The chemical problem at this site is to cover exposed aromatic and aliphatic side chains on the target's strands while also satisfying the arginines and backbone polar groups beside them. The target is a chalcone isomerase domain-containing protein from Massilia eburnea, possibly just one domain of it, and the binder is a helical minibinder of 91 residues.

Target sequence: MASPTWRDEVPDALVVGRGEMRWLGFRIYRAVLWGDRQPFDPGSKFALQLTYYRSISRDRLVNTSMDEMRRIGSAPRDEVGQTRWRSLLQGAFVDVQPGDQLTGVSIPGYGMRFYHGEKQLADISDPVLAKAFFDIWLNEKSRDPELRSQLLGKSP

Starting binder: SKEAEEKLLKDLEKKLEELKKELLKEKKEGKYDGMTYEEIEEKFLNKLETFVIDYGADHGKEITKKEILRVYKRVEKKALKFLRKVVPKNQ

Folding the sequences together gives this model.
Amino acid sequence: MASPTWRDEVPDALVVGRGEMRWLGFRIYRAVLWGDRQPFDPGSKFALQLTYYRSISRDRLVNTSMDEMRRIGSAPRDEVGQTRWRSLLQGAFVDVQPGDQLTGVSIPGYGMRFYHGEKQLADISDPVLAKAFFDIWLNEKSRDPELRSQLLGKSP
Amino acid sequence: SKEAEEKLLKDLEKKLEELKKELLKEKKEGKYDGMTYEEIEEKFLNKLETFVIDYGADHGKEITKKEILRVYKRVEKKALKFLRKVVPKNQ
């Protein structure tokens, strides 16, 4: 019996868009946004799939995520709330190596699930955290507006 | 600043020396048997690149991305010279 994968959670998934994240010309990861409909609806189920070009520690992944959510203004203002979110993300990530794939699935009204390859790493039942997390890439205040545009399927 | 670039240069050269020792040890252990020069180069440089990416994240208020890249390119030349010396190209 095959184990469930993130594709089981987004039936009839289709590619909304794809892009690449770079830092000073160094490739960091490529990204694919998978949705269940066109036009893309962020209020429906979707998956963001990242394939890394280099090694990044779990702590770096968590810290960068928290920094971006704070910069966008979607993180809790109190330390207890931020500590809770950090802890949840630490359970959702692993150290990555070149070629590794981390996939986050947004589940409207519930939260999100994370996969390393095809293995589920976490099930986070916190819809506020889920929206804040995916907004790192999809919000107008994203640090990388070109990547956001590519992920949302903006035609060349 | 000049001081920030000099600090990064020292740190990056120290990292390079650590990576050189690691490569020579792993090579003696046979871990690179069957790999092409290009595969070994990519693997080695990826580690050096990762160091400067992390450095930029940790010290972004003290040194600019442009300054990091300038220092990296100098040390990258040294890394490539080392690799060409110690890793034979496959025929």

All structures and effects here come from a prediction model, and real binding may differ. Each step mutates the parent, meaning the best design so far.

## Step 1: Asp58

The first mutation is histidine in place of Asp58, which forms a salt bridge from binder helix 2 to target Arg60. Carrying it, the binder is predicted to attach less firmly, so the parent stays. The model cannot place the variant confidently, but losing the negative charge opposite the arginine is a likely cause.

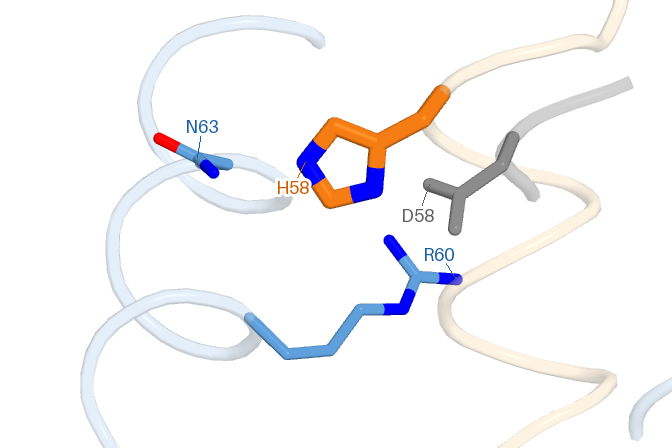
Histidine in place of binder Asp58 near target Arg60 and Asn63, with the old side chain gray, the new one orange and target residues blue. In every panel, a dashed line is a polar contact in that particular model; the text follows the consensus of the predictions, so the two can differ.

## Step 2: Glu13

Next is leucine in place of Glu13, a helix 1 residue with no stable target contact. The mutation is predicted to be neutral for binding and is not kept. The leucine also stays clear of the target, although a backbone hydrogen bond appears between binder Asn46 and target Arg54.

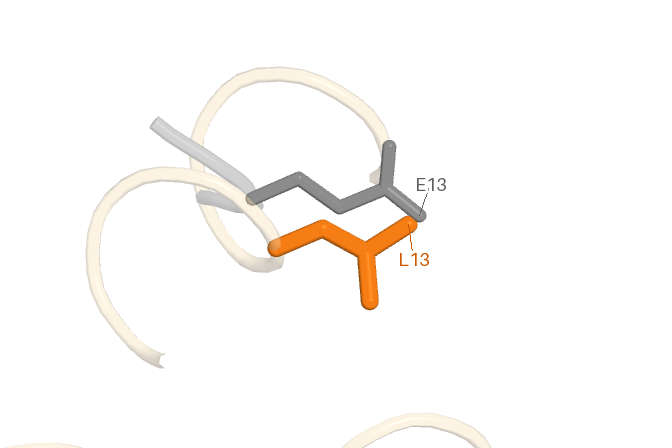
Leucine in place of binder Glu13, with no target residue close enough to draw.

## Step 3: Asp58

This step puts tryptophan in place of Asp58, the partner of target Arg60. The binder bearing it is expected to engage the target less tightly than the parent, and it is dropped. Again there is no reliable pose. Aromatic rings can stack against arginine, but neither histidine nor tryptophan seems able to replace the carboxylate here.

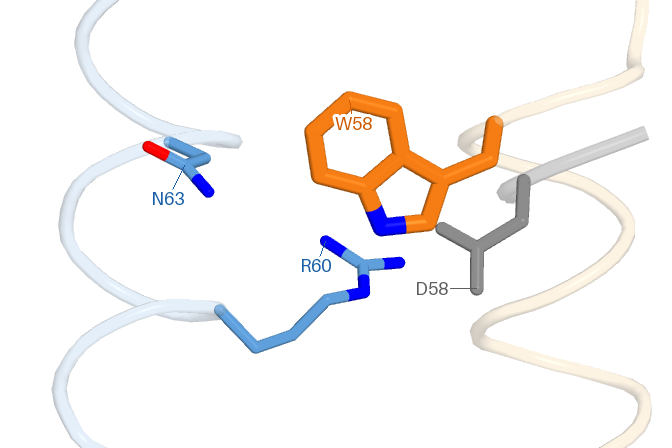
Tryptophan in place of binder Asp58, near target Arg60 and Asn63.

## Step 4: Asp11, Ile53 and Asp54

Here we have alanine in place of Asp11, valine in place of Ile53 and asparagine in place of Asp54. Asp11 lies away from the interface, Ile53 rests against target Trp23, Phe26, Ile28 and Arg54, and Asp54 pairs with target Arg60. If all three are introduced, the predicted verdict is essentially no change, so the parent stays.

Ala11 remains out of contact, and the shorter Val53 loses only target Arg54. Asn54 lies against target Arg60 and hydrogen-bonds to it, while the Asn46 bond from step 2 reappears. Position 54 may not need a charge, though opposing effects could be cancelling.

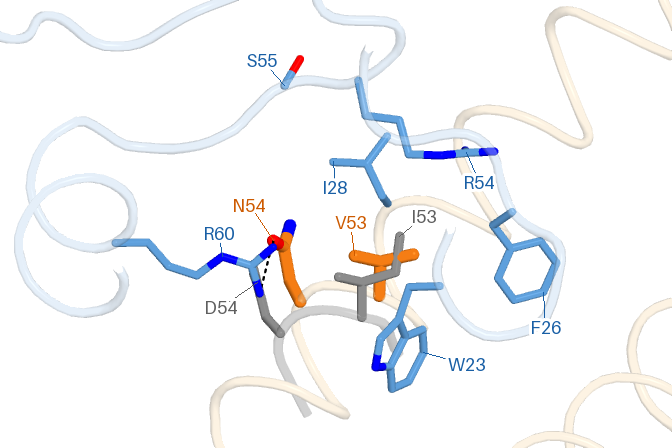
Valine in place of binder Ile53 and asparagine in place of Asp54, with target Trp23, Phe26, Ile28, Arg54, Ser55 and Arg60.

## Step 5: Lys43

Now isoleucine goes in place of Lys43, which sits on helix 2 without a lasting target contact. This has a neutral influence on computed binding and is left behind. The isoleucine finds no partner either, so its hydrophobic surface probably goes unused.

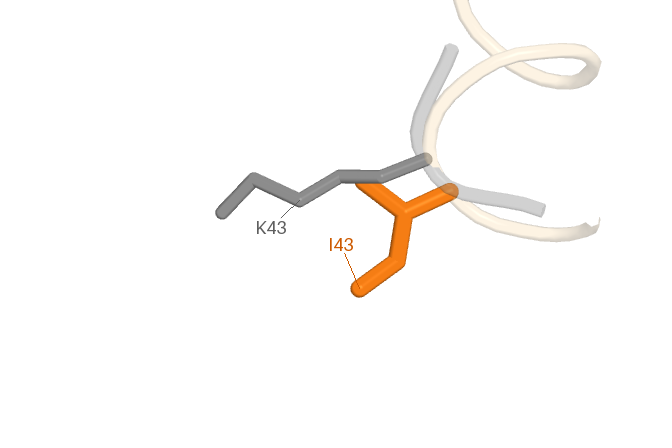
Isoleucine in place of binder Lys43, with no target residue within drawing range.

## Step 6: Asp54

The mutation is histidine in place of Asp54, which is salt-bridged to target Arg60. Here it raises predicted binding greatly, and the variant becomes the parent.

His54 hydrogen-bonds to the backbone of target Ser55 and lies against Arg60. The imidazole probably suits this spot because it offers both a flat face to the arginine and a polar edge to the loop, while Asp58 still supplies a countercharge. The Asn46 bond to target Arg54 also appears, but it accompanied neutral steps too and is unlikely to explain the gain.

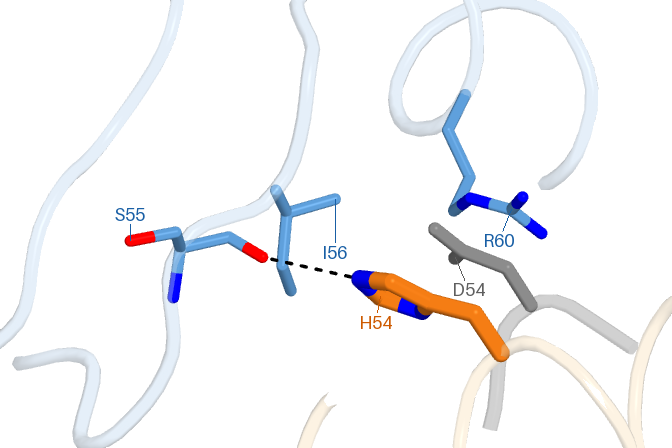
Histidine in place of binder Asp54, with target Ser55, Ile56 and Arg60.

## Step 7: Glu42

Next comes aspartate in place of Glu42, which only grazes target Arg27 from helix 2. Carrying it, the binder should attach about as firmly in the model, so Glu42 stays. The shorter acid loses that marginal contact, which apparently contributes little.

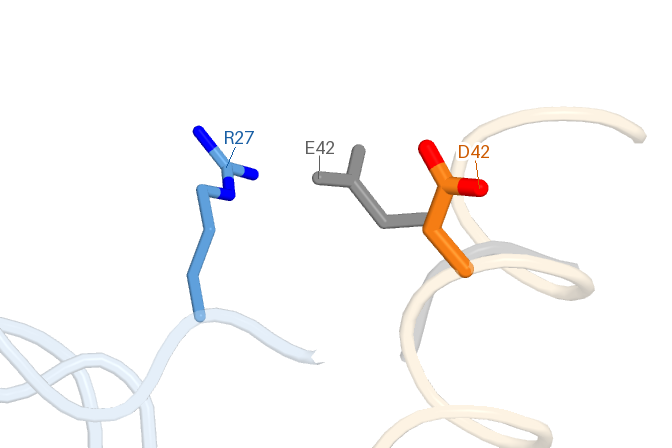
Aspartate in place of binder Glu42, near target Arg27.

## Step 8: Glu49, Asp58 and Tyr72

This step combines leucine in place of Glu49, tyrosine in place of Asp58 and valine in place of Tyr72. Glu49 touches target Phe26 and forms a salt bridge with target Arg54, Asp58 pairs with target Arg60, and Tyr72 on helix 3 leans on target Phe26.

The set is predicted to be very unfavorable for binding and is discarded. No dependable pose emerges. Removing both acids while shrinking an aromatic contact is a plausible cause, but the blame cannot be divided.

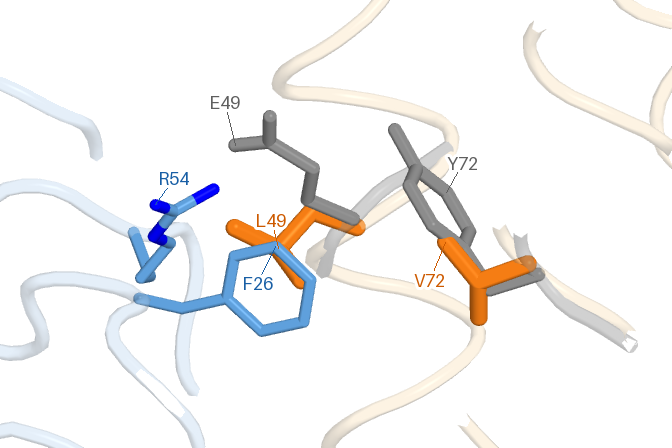
Leucine in place of binder Glu49 and valine in place of Tyr72, overlaid on the parent's pose with target Phe26 and Arg54.

## Step 9: Glu49, His54 and Tyr72

The mutations are tyrosine in place of Glu49, asparagine in place of His54 and leucine in place of Tyr72. The old residues contact target Arg54 and Phe26 (Glu49), Ser55 and Arg60 (His54), and Phe26 (Tyr72).

The binder bearing them is predicted to engage the target far less tightly than the parent, which stays. Its placement is uncertain. Losing the histidine probably matters, given step 6, but the other mutations may contribute.

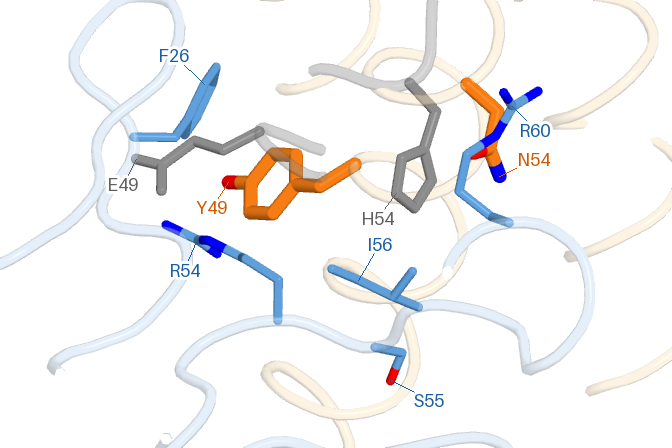
Tyrosine in place of binder Glu49 and asparagine in place of His54, with target Phe26, Arg54, Ser55, Ile56 and Arg60.

## Step 10: Gly56

This step tries leucine in place of Gly56, a helix 2 residue that just brushes target Trp23. If it is introduced, the computed verdict is severe impairment, so glycine stays. Leu56 does pack against Trp23, but binder Val52 loses target Phe26. The added bulk may push the helix out of its close fit.

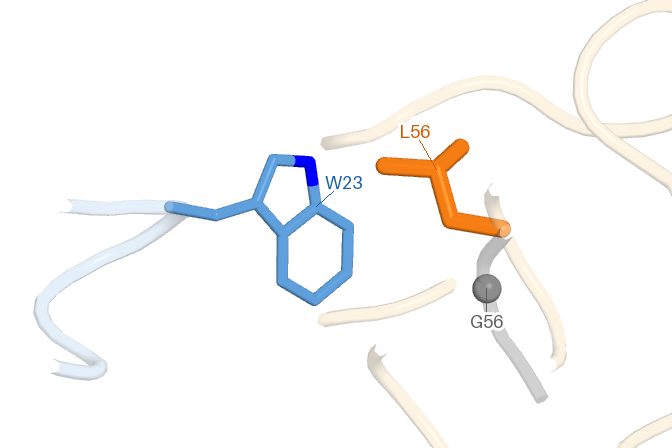
Leucine in place of binder Gly56, beside target Trp23.

## Step 11: Glu42, Ile53 and Leu69

Here tryptophan goes in place of Glu42, leucine in place of Ile53 and isoleucine in place of Leu69. Glu42 and Leu69 skim target Arg27 and Leu24 respectively, while Ile53 sits centrally among target Trp23, Phe26, Ile28 and Arg54.

Together these mutations strongly disfavor modelled binding, and none is kept. The model settles on no clear pose. Altered branching at position 53 is a reasonable suspect, but it is not tested alone.

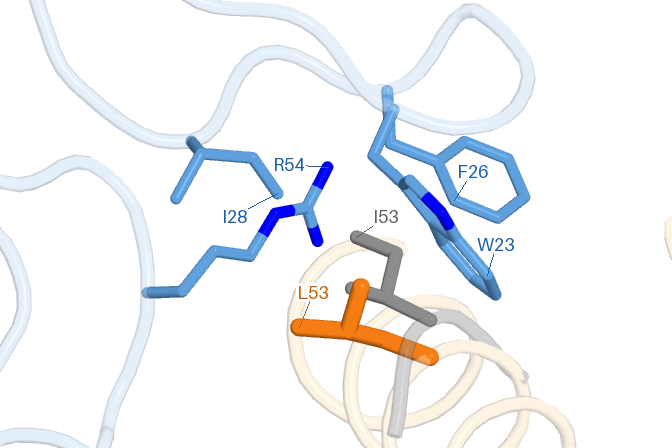
Leucine in place of binder Ile53, with target Trp23, Phe26, Ile28 and Arg54.

## Step 12: Glu42, Ile53 and Tyr72

This set has tryptophan in place of Glu42, phenylalanine in place of Ile53 and methionine in place of Tyr72. Glu42 is near target Arg27, Ile53 fills the central patch, and Tyr72 covers target Phe26. Here the mutations lower predicted binding sharply, and the parent stays.

Trp42 only skims target Arg27, Tyr53 and Pro98, and Met72 retains Phe26. Phe53 keeps target Trp23 and Ile28 but loses Phe26 and Arg54. Target Trp23 gains binder Val52 and loses Lys65, while His54 adds contact with target Ile56 and a hydrogen bond to Arg60. This reshuffling suggests a poorer fit around the larger ring, though Trp42, shared with step 11, could also be responsible.

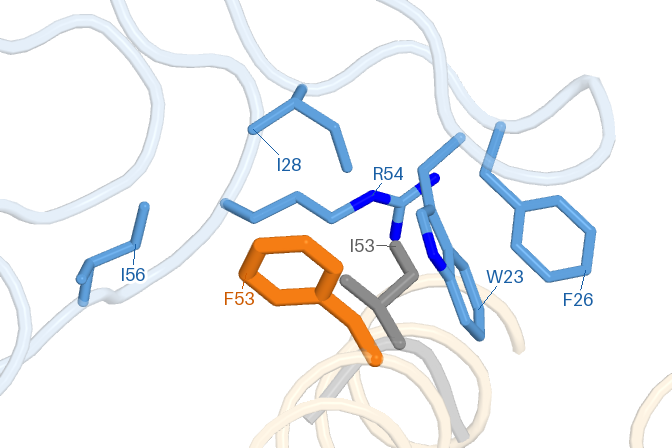
Phenylalanine in place of binder Ile53, with target Trp23, Phe26, Ile28, Arg54 and Ile56.

## Step 13: Glu49, Ile53 and His54

Now we have glutamine in place of Glu49, valine in place of Ile53 and asparagine in place of His54. Glu49 and Ile53 both touch target Phe26 and Arg54, and His54 meets target Ser55 and Arg60. Carrying these mutations, the binder is expected to attach much less firmly, so they are dropped.

Gln49 trades the salt bridge for a hydrogen bond, and Val53 loses target Arg54. Asn54 hydrogen-bonds to target Arg60 but misses Ser55, and binder Ile68 picks up target Leu24. Since the step 4 variant with Val53 and Asn54 only matched the starting design, giving up histidine could explain much of the decline.

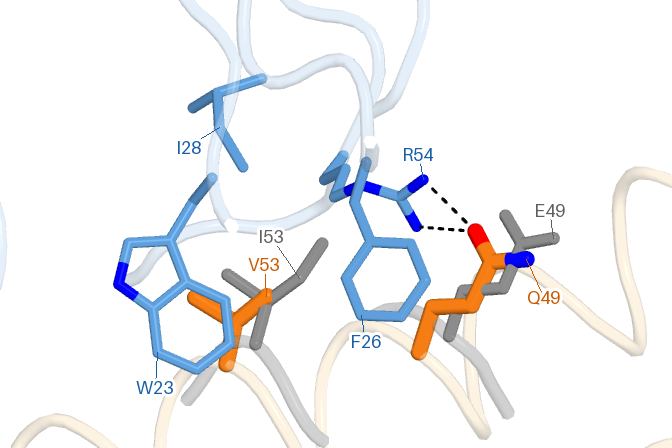
Valine in place of binder Ile53 and glutamine in place of Glu49, with target Trp23, Phe26, Ile28 and Arg54.

## Step 14: Leu24

This step puts glutamate in place of the binder's own Leu24, on helix 1 and without steady target contact. The mutation is computed to be neutral for binding and is not retained. The glutamate stays off the interface too, which probably explains the indifference.

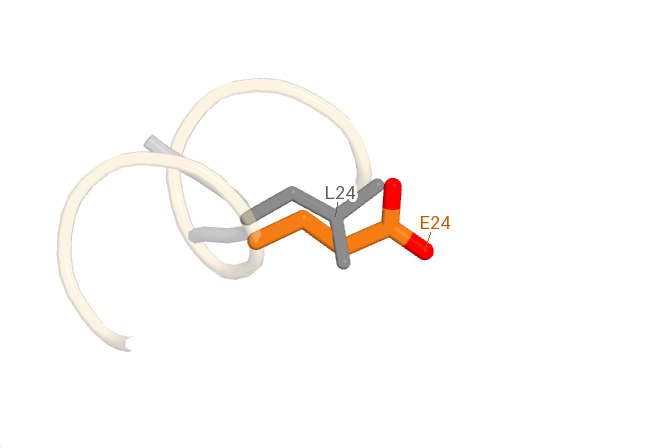
Glutamate in place of binder Leu24, with no target residue near enough to show.

## Step 15: Leu8, Leu69 and Glu76

The mutations are phenylalanine in place of Leu8, tryptophan in place of Leu69 and lysine in place of Glu76. Only Leu69, on helix 3, reaches the target, lightly touching its Leu24. The binder bearing them is predicted to engage the target more tightly than the parent, and all three are carried forward.

Trp69 packs against target Leu24 and Phe26, and binder Ile68 also gains target Leu24. Phe8 and Lys76 make no stable target contact. The broad indole plausibly covers surface that leucine left open, but this step does not isolate its effect.

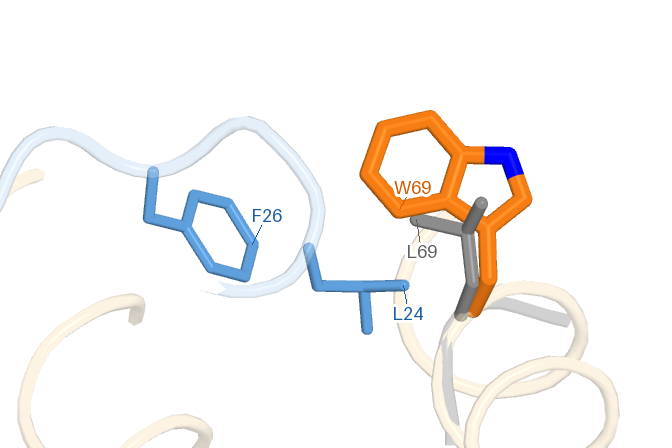
Tryptophan in place of binder Leu69, with target Leu24 and Phe26.

## Step 16: Lys65

Here isoleucine goes in place of Lys65, which lies along target Trp23 and Leu24 from helix 3. If it is introduced, the predicted verdict is impairment, so lysine stays.

Ile65 keeps target Leu24, and Trp69 gains a hydrogen bond to that residue's backbone, but both Ile65 and binder Ile68 are now off target Trp23. Lysine's long, flexible chain probably follows the indole better than a short, branched one does.

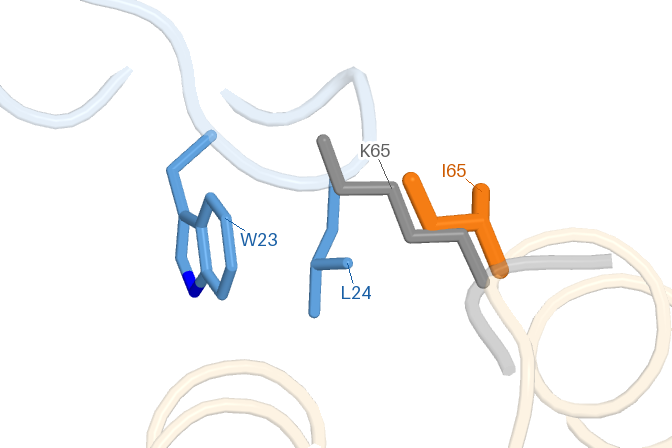
Isoleucine in place of binder Lys65, with target Trp23 and Leu24.

## What the predictions favor

The best design comes from step 15 and differs from the start by Phe8, His54, Trp69 and Lys76. Its interface is modelled confidently, and its predicted binding is far better than the starting binder's.

Final binder: SKEAEEKFLKDLEKKLEELKKELLKEKKEGKYDGMTYEEIEEKFLNKLETFVIHYGADHGKEITKKEIWRVYKRVKKKALKFLRKVVPKNQ

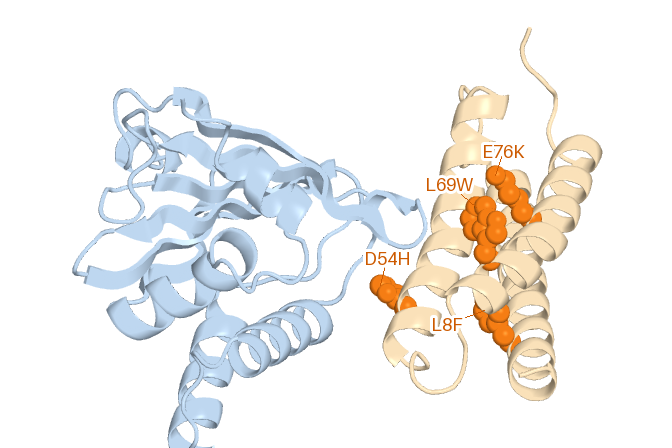
The final complex, with the target pale blue, the binder pale orange and side chains that differ from the start as orange spheres.

The predictions favor close hydrophobic coverage of target Trp23, Leu24, Phe26 and Ile28. Binder Val52 and Ile53 supply compact branched side chains, with glycine leaving room at 56. Helix 3 adds the long chain of Lys65, the aliphatic Ile68 and the rings of Trp69 and Tyr72.

On the polar side, they favor histidine at binder position 54, against target Ser55 and Arg60, which is the clearest single gain. The best design also keeps Asp58 opposite target Arg60, Glu49 opposite target Arg54, and Asn46 hydrogen-bonded to the backbone of target Tyr53.

Avoid bulk at binder position 56, rings in place of the acid at 58, and isoleucine at 65. Be cautious about replacing Glu49 or Tyr72, or putting leucine or phenylalanine at 53, although that evidence comes only from combined mutations. Single changes away from the interface offer little predicted benefit.